# Substitutions in a minibinder against 4-carboxymuconolactone decarboxylase

The target is a bacterial 4-carboxymuconolactone decarboxylase: MTVRVAGEGWGMPLIDQKTKALISIAIDQMALNVTGEGNPFGAHVDMALKQGVTYEELEELIIFASAYTGFNKGATTMGALNKLRHERGDI

The starting binder is: DDEDEEEEDEAEALLQFLQKVLKFLARYIEKYEKEGDEDKDRIKETAQRYKKMIEENMDGLPEEVKEEIESMLRRLMKKFFKQ

Modelled complex:
Amino acid sequence: MTVRVAGEGWGMPLIDQKTKALISIAIDQMALNVTGEGNPFGAHVDMALKQGVTYEELEELIIFASAYTGFNKGATTMGALNKLRHERGDI
Amino acid sequence: DDEDEEEEDEAEALLQFLQKVLKFLARYIEKYEKEGDEDKDRIKETAQRYKKMIEENMDGLPEEVKEEIESMLRRLMKKFFKQ
């Protein structure tokens, strides 16, 4: 029995929830869907954190993805992450 | 007033982002110094890419800050090419 069967919520079984969360965050950065009401970024970050991803790992992901998305999207996404850290009380 | 605040927020976000990229680059230097030769070329190439990306994305920062970042980049990159 794998963790994904325990109701991770995304349904597709081969790629685990941690990996799906990281992929979703990179997609959010490329689409620049990381600010504003109702954006999906906060939920994806929350899921990554629940899967044991650290804030330092999320920062590395954003920096890595910036080579593909451009630095302006990376800077905006990093700012959104810092906002979430503040809102959650983690900084 | 509001436009000035937005420009300061954007410049501050950019500075904070560049500081994190510099920290990432410094970690790559430490890894390079500790790794065997088989990974050194890949590490150098990645570091050069991030250096170029930093240099191309400093618009909006004060000139003194730009000069300091460029100085830090030169010091960091020397370790890849002279050692």
């Amino acid at each position: 029995m794998t963790v994904r069967v325990a109701g991770e919520g995304w349904g597709m079984p081969l790629i685990d929830q941690k990996t799906k969360a990281l992929i979703s965050i990179a997609i959010d950065q490329m689409a620049l869907n990381v600010t504003g009401e109702g954006n999906p970024f906060g939920a994806h970050v929350d899921m990554a954190l629940k899967q044991g991803v650290t804030y330092e790992e999320l920062e590395e992901l954003i920096i890595f993805a910036s080579a593909y998305t451009g630095f302006n999207k990376g800077a905006t996404t990093m700012g959104a992450l810092n906002k979430l850290r503040h809102e959650r009380g983690d900084i | 007033d509001d436009e000035d605040e937005e420009e300061e927020d954007e410049a501050e976000a950019l500075l904070q982002f560049l500081q994190k990229v510099l920290k990432f680059l410094a970690r790559y230097i430490e890894k390079y110094e500790k790794e065997g030769d088989e990974d050194k070329d890949r590490i150098k190439e990645t570091a050069q890419r991030y250096k170029k990306m930093i240099e191309e994305n400093m618009d909006g920062l004060p000139e003194e800050v730009k000069e300091e970042i460029e100085s830090m980049l030169r010091r960091l990159m020397k370790k890849f090419f002279k050692q």

All structures and outcomes here are computed by a structural model, so they are plausible predictions that no measurement has verified.

## Arg49Thr and Ile54Asp

On binder helix 2, Arg49 grazes target Ala67 and Ile54 grazes target Phe71. Do Arg49Thr and Ile54Asp leave the mutant binding the target better or worse than the parent, here the starting design?

Worse, the model predicts. The mutant cannot be placed reliably, so its contacts are unknown. A charged aspartate may be unwelcome beside the target's nonpolar ring.

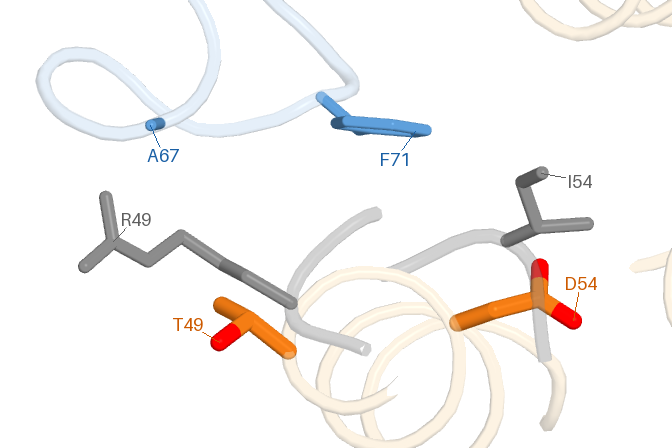
Arg49Thr and Ile54Asp are overlaid on the parent's pose, with old side chains gray, new ones orange, and target Ala67 and Phe71 blue. Here and below, any dashes link polar atoms that lie close in one sampled model; the text follows the consensus of the predictions, so the two can differ.

## Phe24Ala and Arg27Thr

On binder helix 1, Phe24 rests against target Glu60 and Ile63, and Arg27 forms a salt bridge with target Glu56. Do Phe24Ala and Arg27Thr tighten or loosen the modelled complex?

They loosen it, and no dependable pose emerges. Giving up both a large nonpolar side chain and a charge pair probably costs too much.

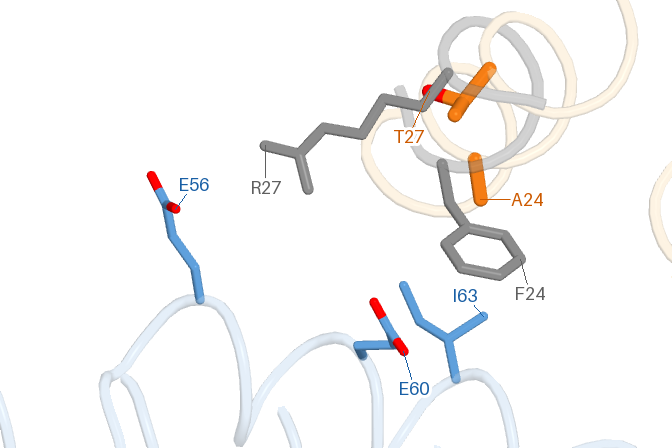
Phe24Ala and Arg27Thr appear with target Glu56, Glu60 and Ile63.

## Phe17Trp and Lys20Arg

Binder Phe17, on helix 1, sits among target Ile63, Phe71, Gly74, Ala75 and Met78. Binder Lys20 pairs with target Glu59 and touches Met78. Would Phe17Trp and Lys20Arg disrupt binding?

Yes, predicted binding suffers, and the pose becomes uncertain. Both substitutions preserve chemical character, which suggests a problem of size or shape.

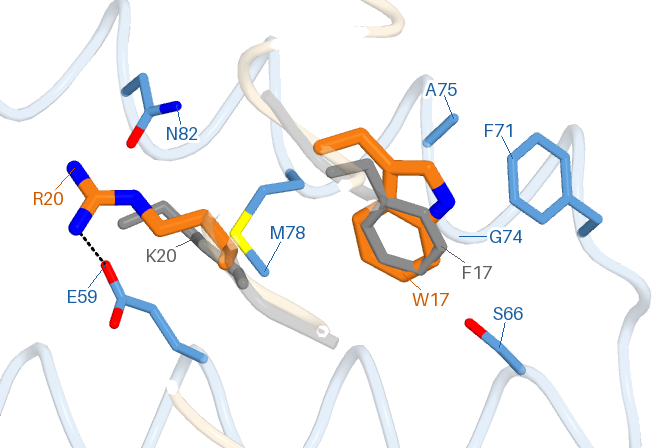
Phe17Trp and Lys20Arg are shown with target residues including Glu59, Phe71 and Met78.

## Tyr50Lys and Asn57His

On binder helix 2, Tyr50 leans on target Ile63 and hydrogen-bonds to its backbone, while Asn57 touches target Phe71. Which binds more strongly, the parent or the mutant with Tyr50Lys and Asn57His?

The parent does, in the prediction. The mutant has no trustworthy pose, but lysine's charge plausibly suits the nonpolar isoleucine poorly.

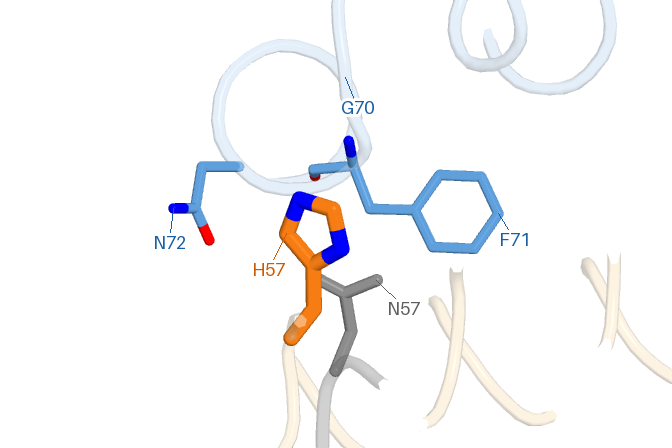
Asn57His appears with target Gly70, Phe71 and Asn72.

## Gln16Phe and Arg49Phe

Binder Gln16, on helix 1, only brushes target Asn82, as binder Arg49 does target Ala67. With Gln16Phe and Arg49Phe, does the mutant bind the target better or worse than the parent?

Predicted binding is better, and this mutant becomes the parent. Phe16 lies against target Met78 and Asn82, and Phe49 covers target Ala67, which binder Met53 lets go. Either ring, or both, may help by burying more surface at the interface's edge.

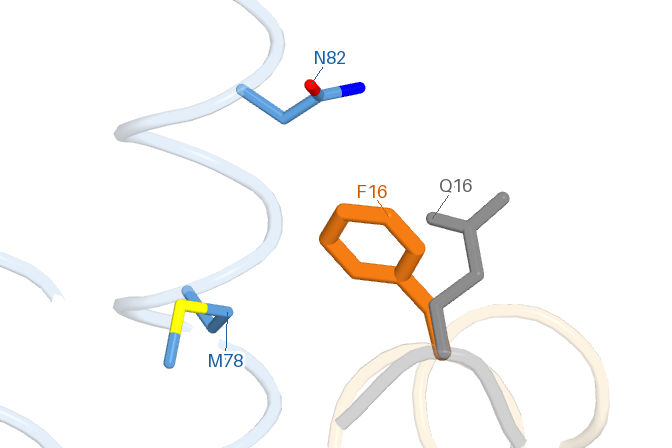
Gln16Phe is shown with target Met78 and Asn82.

## Phe24Leu and Tyr50Leu

Binder Phe24 meets target Glu60 and Ile63, and binder Tyr50 also meets that isoleucine. In the model, do Phe24Leu and Tyr50Leu tighten or loosen the complex?

They tighten it, and both are carried forward. Leu24 keeps the same partners, while Leu50 loses the backbone hydrogen bond and only skims target Ile63. Binder Leu14 now reaches target Phe71, and binder Phe17 adds target Ile62 and Ser66. Smaller side chains may let helix 1 settle closer.

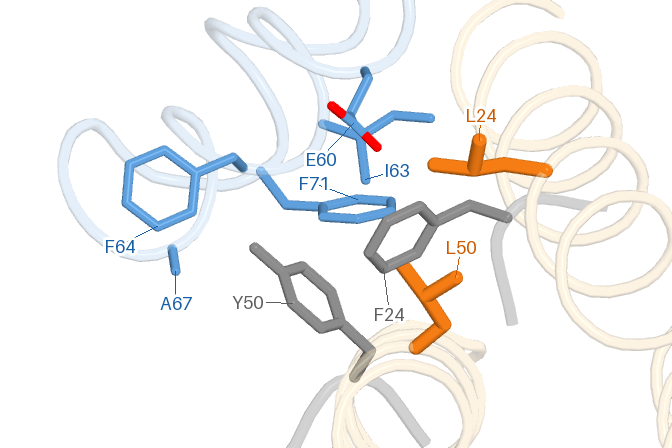
Phe24Leu and Tyr50Leu appear with target Glu60, Ile63, Phe64, Ala67 and Phe71.

## Ile29Val and Leu50Tyr

Binder Ile29, on helix 1, has no lasting target contact, and Leu50 skims target Ile63. Would Ile29Val and Leu50Tyr disrupt binding?

Yes, predicted binding falls sharply. Val29 stays out of contact. Tyr50 presses on target Ile63 again, but binder Phe17 loses target Ile62 and Ser66, and binder Tyr28 loses a hydrogen bond to target Glu60. The restored ring may prop the surfaces apart.

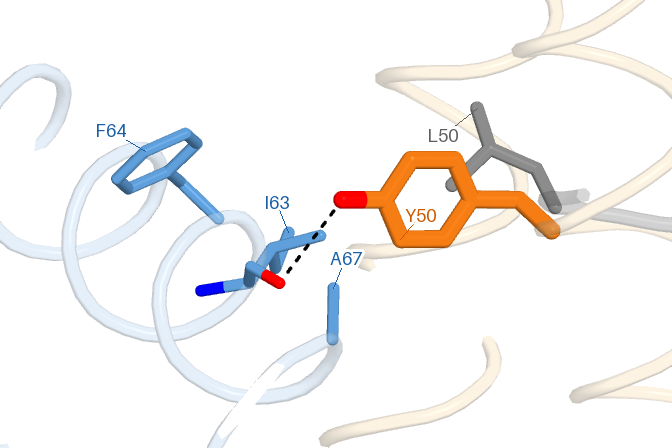
Leu50Tyr is shown with target Ile63, Phe64 and Ala67, with the parent overlaid on the mutant's pose.

## Glu7Gln and Leu50Tyr

Binder Glu7 lies in a loop with no regular target partner, while Leu50 lightly touches target Ile63. Which binds more strongly, the parent or the mutant with Glu7Gln and Leu50Tyr?

The parent is predicted to. Gln7 finds no partner, Tyr50 rests on target Ile63, and binder Phe17 and Tyr28 lose the same contacts as before. The repetition points to tyrosine at position 50, although neither mutant tests it alone.

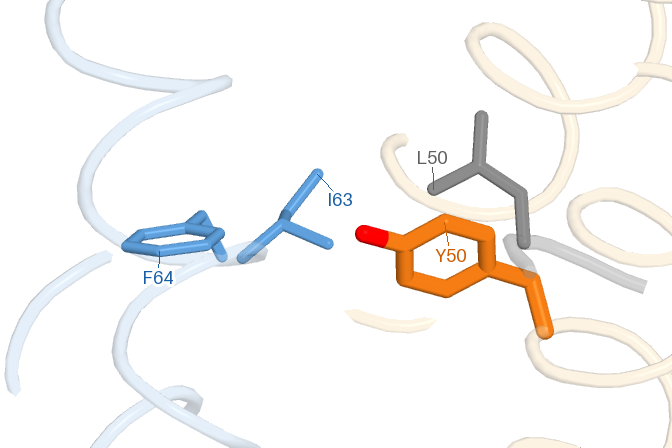
Leu50Tyr appears with target Ile63 and Phe64.

## Phe16Leu and Met53Thr

Binder Phe16 covers target Met78 and Asn82, and Met53, on binder helix 2, spans target Ile63 and Phe71. Do Phe16Leu and Met53Thr leave the mutant holding the target better or worse than the parent does?

Worse, as modelled. Leu16 keeps both partners, but Thr53 reaches only target Phe71. Binder Leu14 loses that ring, and binder Phe17 loses target Ile62 and Ser66. Threonine may be too short and polar to replace methionine.

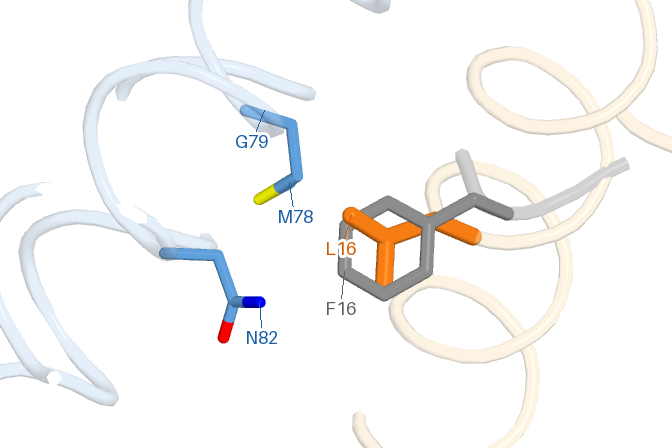
Phe16Leu is shown with target Met78, Gly79 and Asn82.

## Phe17Thr and Leu18Val

Binder Phe17 fills a hollow lined by target residues including Ile63, Phe71 and Met78, and its neighbor Leu18 touches target Phe71. Do Phe17Thr and Leu18Val tighten or loosen the computed complex?

They loosen it. Val18 retains its partner, but Thr17 holds only target Phe71, Ala75 and Met78, losing Ile62, Ile63, Ser66 and Gly74. It probably leaves the hollow underfilled.

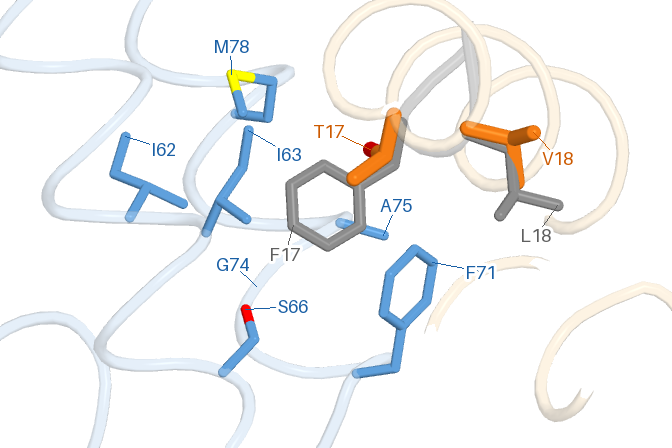
Phe17Thr and Leu18Val appear with target residues including Ile63, Phe71, Ala75 and Met78.

## Glu5Leu and Leu24Val

Binder Glu5 is a loop residue without a steady partner, and Leu24 lies against target Glu60 and Ile63. Would Glu5Leu and Leu24Val disrupt binding?

No, predicted binding looks about equal, and the parent is retained. Leu5 stays free, Val24 keeps both contacts, and binder Tyr28 now also leans on target Glu60. Position 24 seems to tolerate a smaller branched side chain.

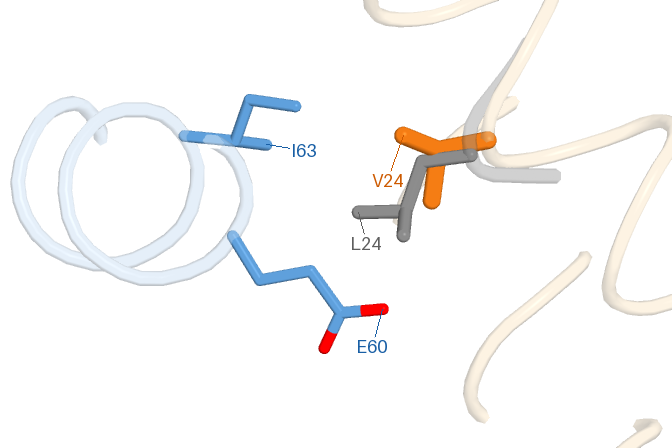
Leu24Val is shown with target Glu60 and Ile63.

## Phe16Trp and Arg27Tyr

Binder Phe16 contacts target Met78 and Asn82, while binder Arg27 lies along target Glu56 in a salt bridge. Which binds more strongly, the parent or the mutant with Phe16Trp and Arg27Tyr?

The model favors the parent. Trp16 keeps only target Asn82, and Tyr27 has no stable contact. Losing the methionine contact, the charge pair or both could explain the decline.

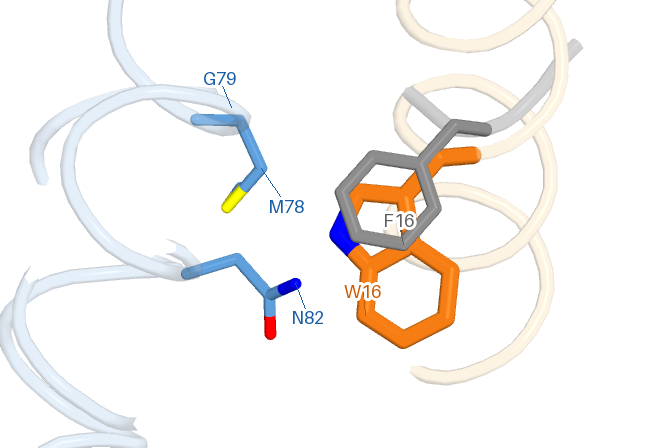
Phe16Trp appears with target Met78, Gly79 and Asn82.

## Tyr28Lys and Phe49Tyr

Tyr28, on binder helix 1, hydrogen-bonds to target Glu60, and binder Phe49 covers target Ala67. After Tyr28Lys and Phe49Tyr, does the mutant bind the target better or worse than the parent?

It is predicted to bind far worse. Lys28 makes no lasting contact despite the glutamate's opposite charge, and Tyr49 only grazes target Ala67. The missing hydrogen bond and the thinner packing may both contribute.

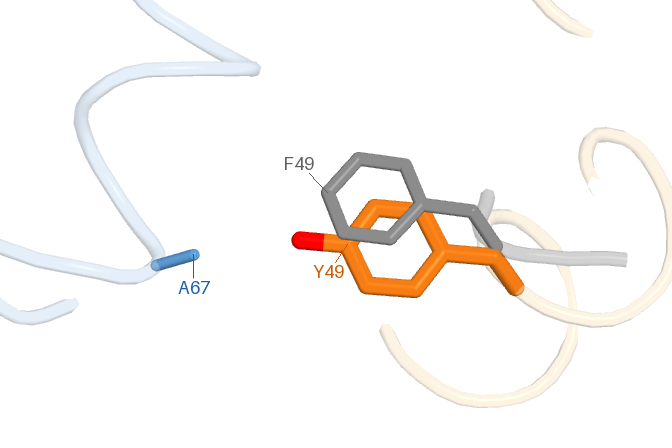
Phe49Tyr is shown with target Ala67.

## Phe17Trp and Asn57Ile

Binder Phe17 occupies the hollow beside target Phe71, a residue that binder Asn57 also touches. Do Phe17Trp and Asn57Ile tighten or loosen the modelled complex?

They loosen it greatly. Trp17 gains a hydrogen bond to target Ser66 but loses Ile62, and binder Met53 also reaches that serine. Target Phe71 touches binder Ile57 and gains binder Glu56, but loses binder Leu18. Tryptophan may crowd the hollow and shift the packing, though it is never tested alone.

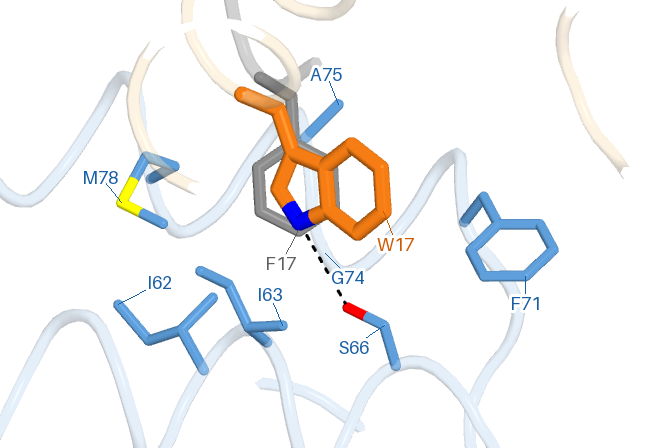
Phe17Trp appears with target residues including Ile62, Ser66, Phe71 and Met78.

## Ala13Leu and Met72Arg

Ala13, on binder helix 1, brushes target Ala75, while Met72, on binder helix 3, stays clear of any lasting contact with the target. Would Ala13Leu and Met72Arg disrupt binding?

No, they enhance predicted binding, and the mutant becomes the parent. Leu13 lightly touches target Ala75 and Gly79, and Arg72 remains out of contact. Leucine may cover a little more surface, but these slight contacts do not establish which substitution helps.

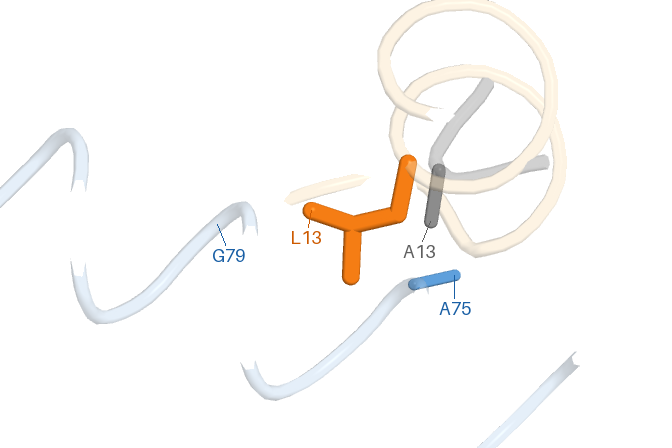
Ala13Leu is shown with target Ala75 and Gly79.

## Leu13Met and Tyr28Leu

Binder Leu13 skims target Ala75 and Gly79, and binder Tyr28 hydrogen-bonds to target Glu60. Which binds more strongly, the parent or the mutant with Leu13Met and Tyr28Leu?

The parent is expected to. Met13 grazes only target Ala75, Leu28 has no regular partner, and binder Phe17 loses target Ile62 and Ser66. Both mutants lacking Tyr28 fare worse, suggesting that its hydrogen bond helps seat helix 1.

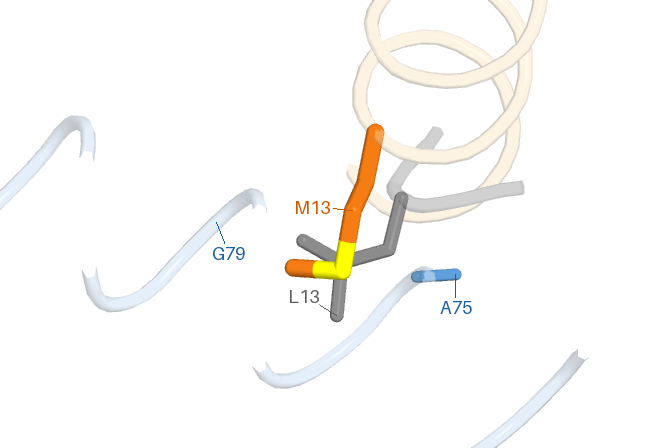
Leu13Met appears with target Ala75 and Gly79.

## Glu45Gly and Met53Glu

On binder helix 2, Glu45 has no consistent target contact, and Met53 bridges target Ile63 and Phe71. Do Glu45Gly and Met53Glu leave the mutant binding the target better or worse than the parent?

Much worse, by prediction. Gly45 finds no partner, Glu53 keeps only target Phe71, and binder Phe17 loses target Ile62. A charge on this nonpolar patch is probably costly, and glycine may also destabilize the helix.

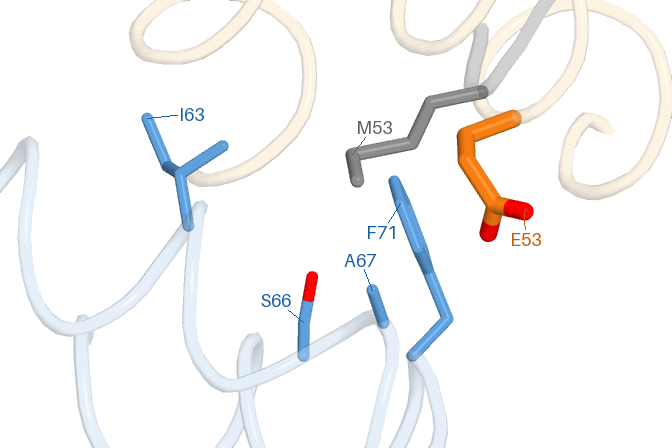
Met53Glu is shown with target Ile63, Ser66, Ala67 and Phe71.

## Leu13Pro and Phe49Ala

Binder Leu13 brushes target Ala75 and Gly79, and binder Phe49 rests on target Ala67. In the model, do Leu13Pro and Phe49Ala tighten or loosen the complex?

They loosen it. Pro13 just reaches target Ala75, and Ala49 falls out of contact. Proline tends to distort helices and alanine lacks the ring's reach, so either could be responsible.

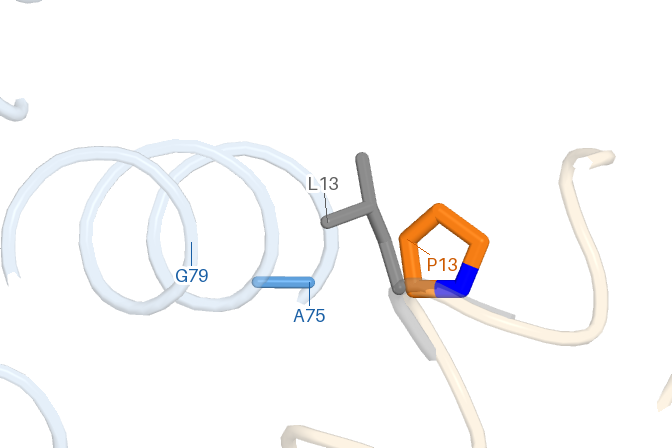
Leu13Pro appears with target Ala75 and Gly79.

## Leu13Val and Arg27Lys

Binder Leu13 grazes target Ala75 and Gly79, while binder Arg27 both packs and pairs with target Glu56. Would Leu13Val and Arg27Lys disrupt binding?

Yes, computed binding weakens. Val13 sits more firmly on target Ala75 but misses Gly79, and Lys27 keeps the salt bridge without the packing. Arginine's broader end may matter, as may valine's poorer fit in helices.

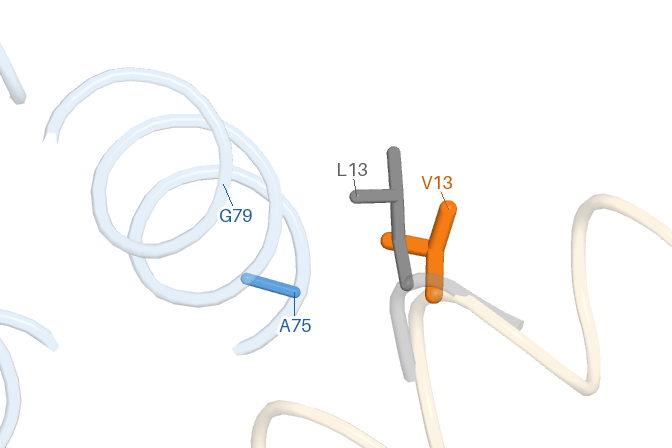
Leu13Val is shown with target Ala75 and Gly79.

## The final design and what the target wants

The best design carries Ala13Leu, Gln16Phe, Phe24Leu, Arg49Phe, Tyr50Leu and Met72Arg. It is predicted to bind far better than the starting binder, and its interface is modelled with confidence.

Its sequence is: DDEDEEEEDEAELLLFFLQKVLKLLARYIEKYEKEGDEDKDRIKETAQFLKKMIEENMDGLPEEVKEEIESRLRRLMKKFFKQ

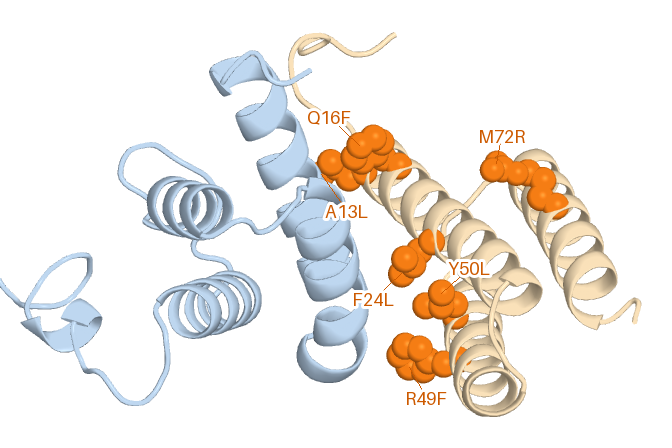
The final complex shows the target in pale blue and the binder in pale orange, with substituted side chains as orange spheres.

The predictions favor a close nonpolar fit over target Ile63, Phe71 and Met78. Binder Phe17 is central, supported by Leu14, Leu18, Val21, Met53 and Asn57. At the edges, they favor phenylalanine at binder positions 16 and 49, against target Met78 and Ala67 respectively, and more tentatively leucine at 13. Moderate size appears to suit binder positions 24 (leucine or valine) and 50 (leucine).

Along the target's acidic stretch, the favored designs pair binder Lys20 with target Glu59, binder Arg27 with target Glu56, and binder Tyr28 with target Glu60.

The predictions disfavor binders with tryptophan at 16 or 17, a small residue at 17, tyrosine restored at 50, new charges facing the nonpolar patch, proline or glycine within the contacting helices, or replacements for Arg27 and Tyr28. Because every mutant carries two substitutions, each preference for a single position remains an inference.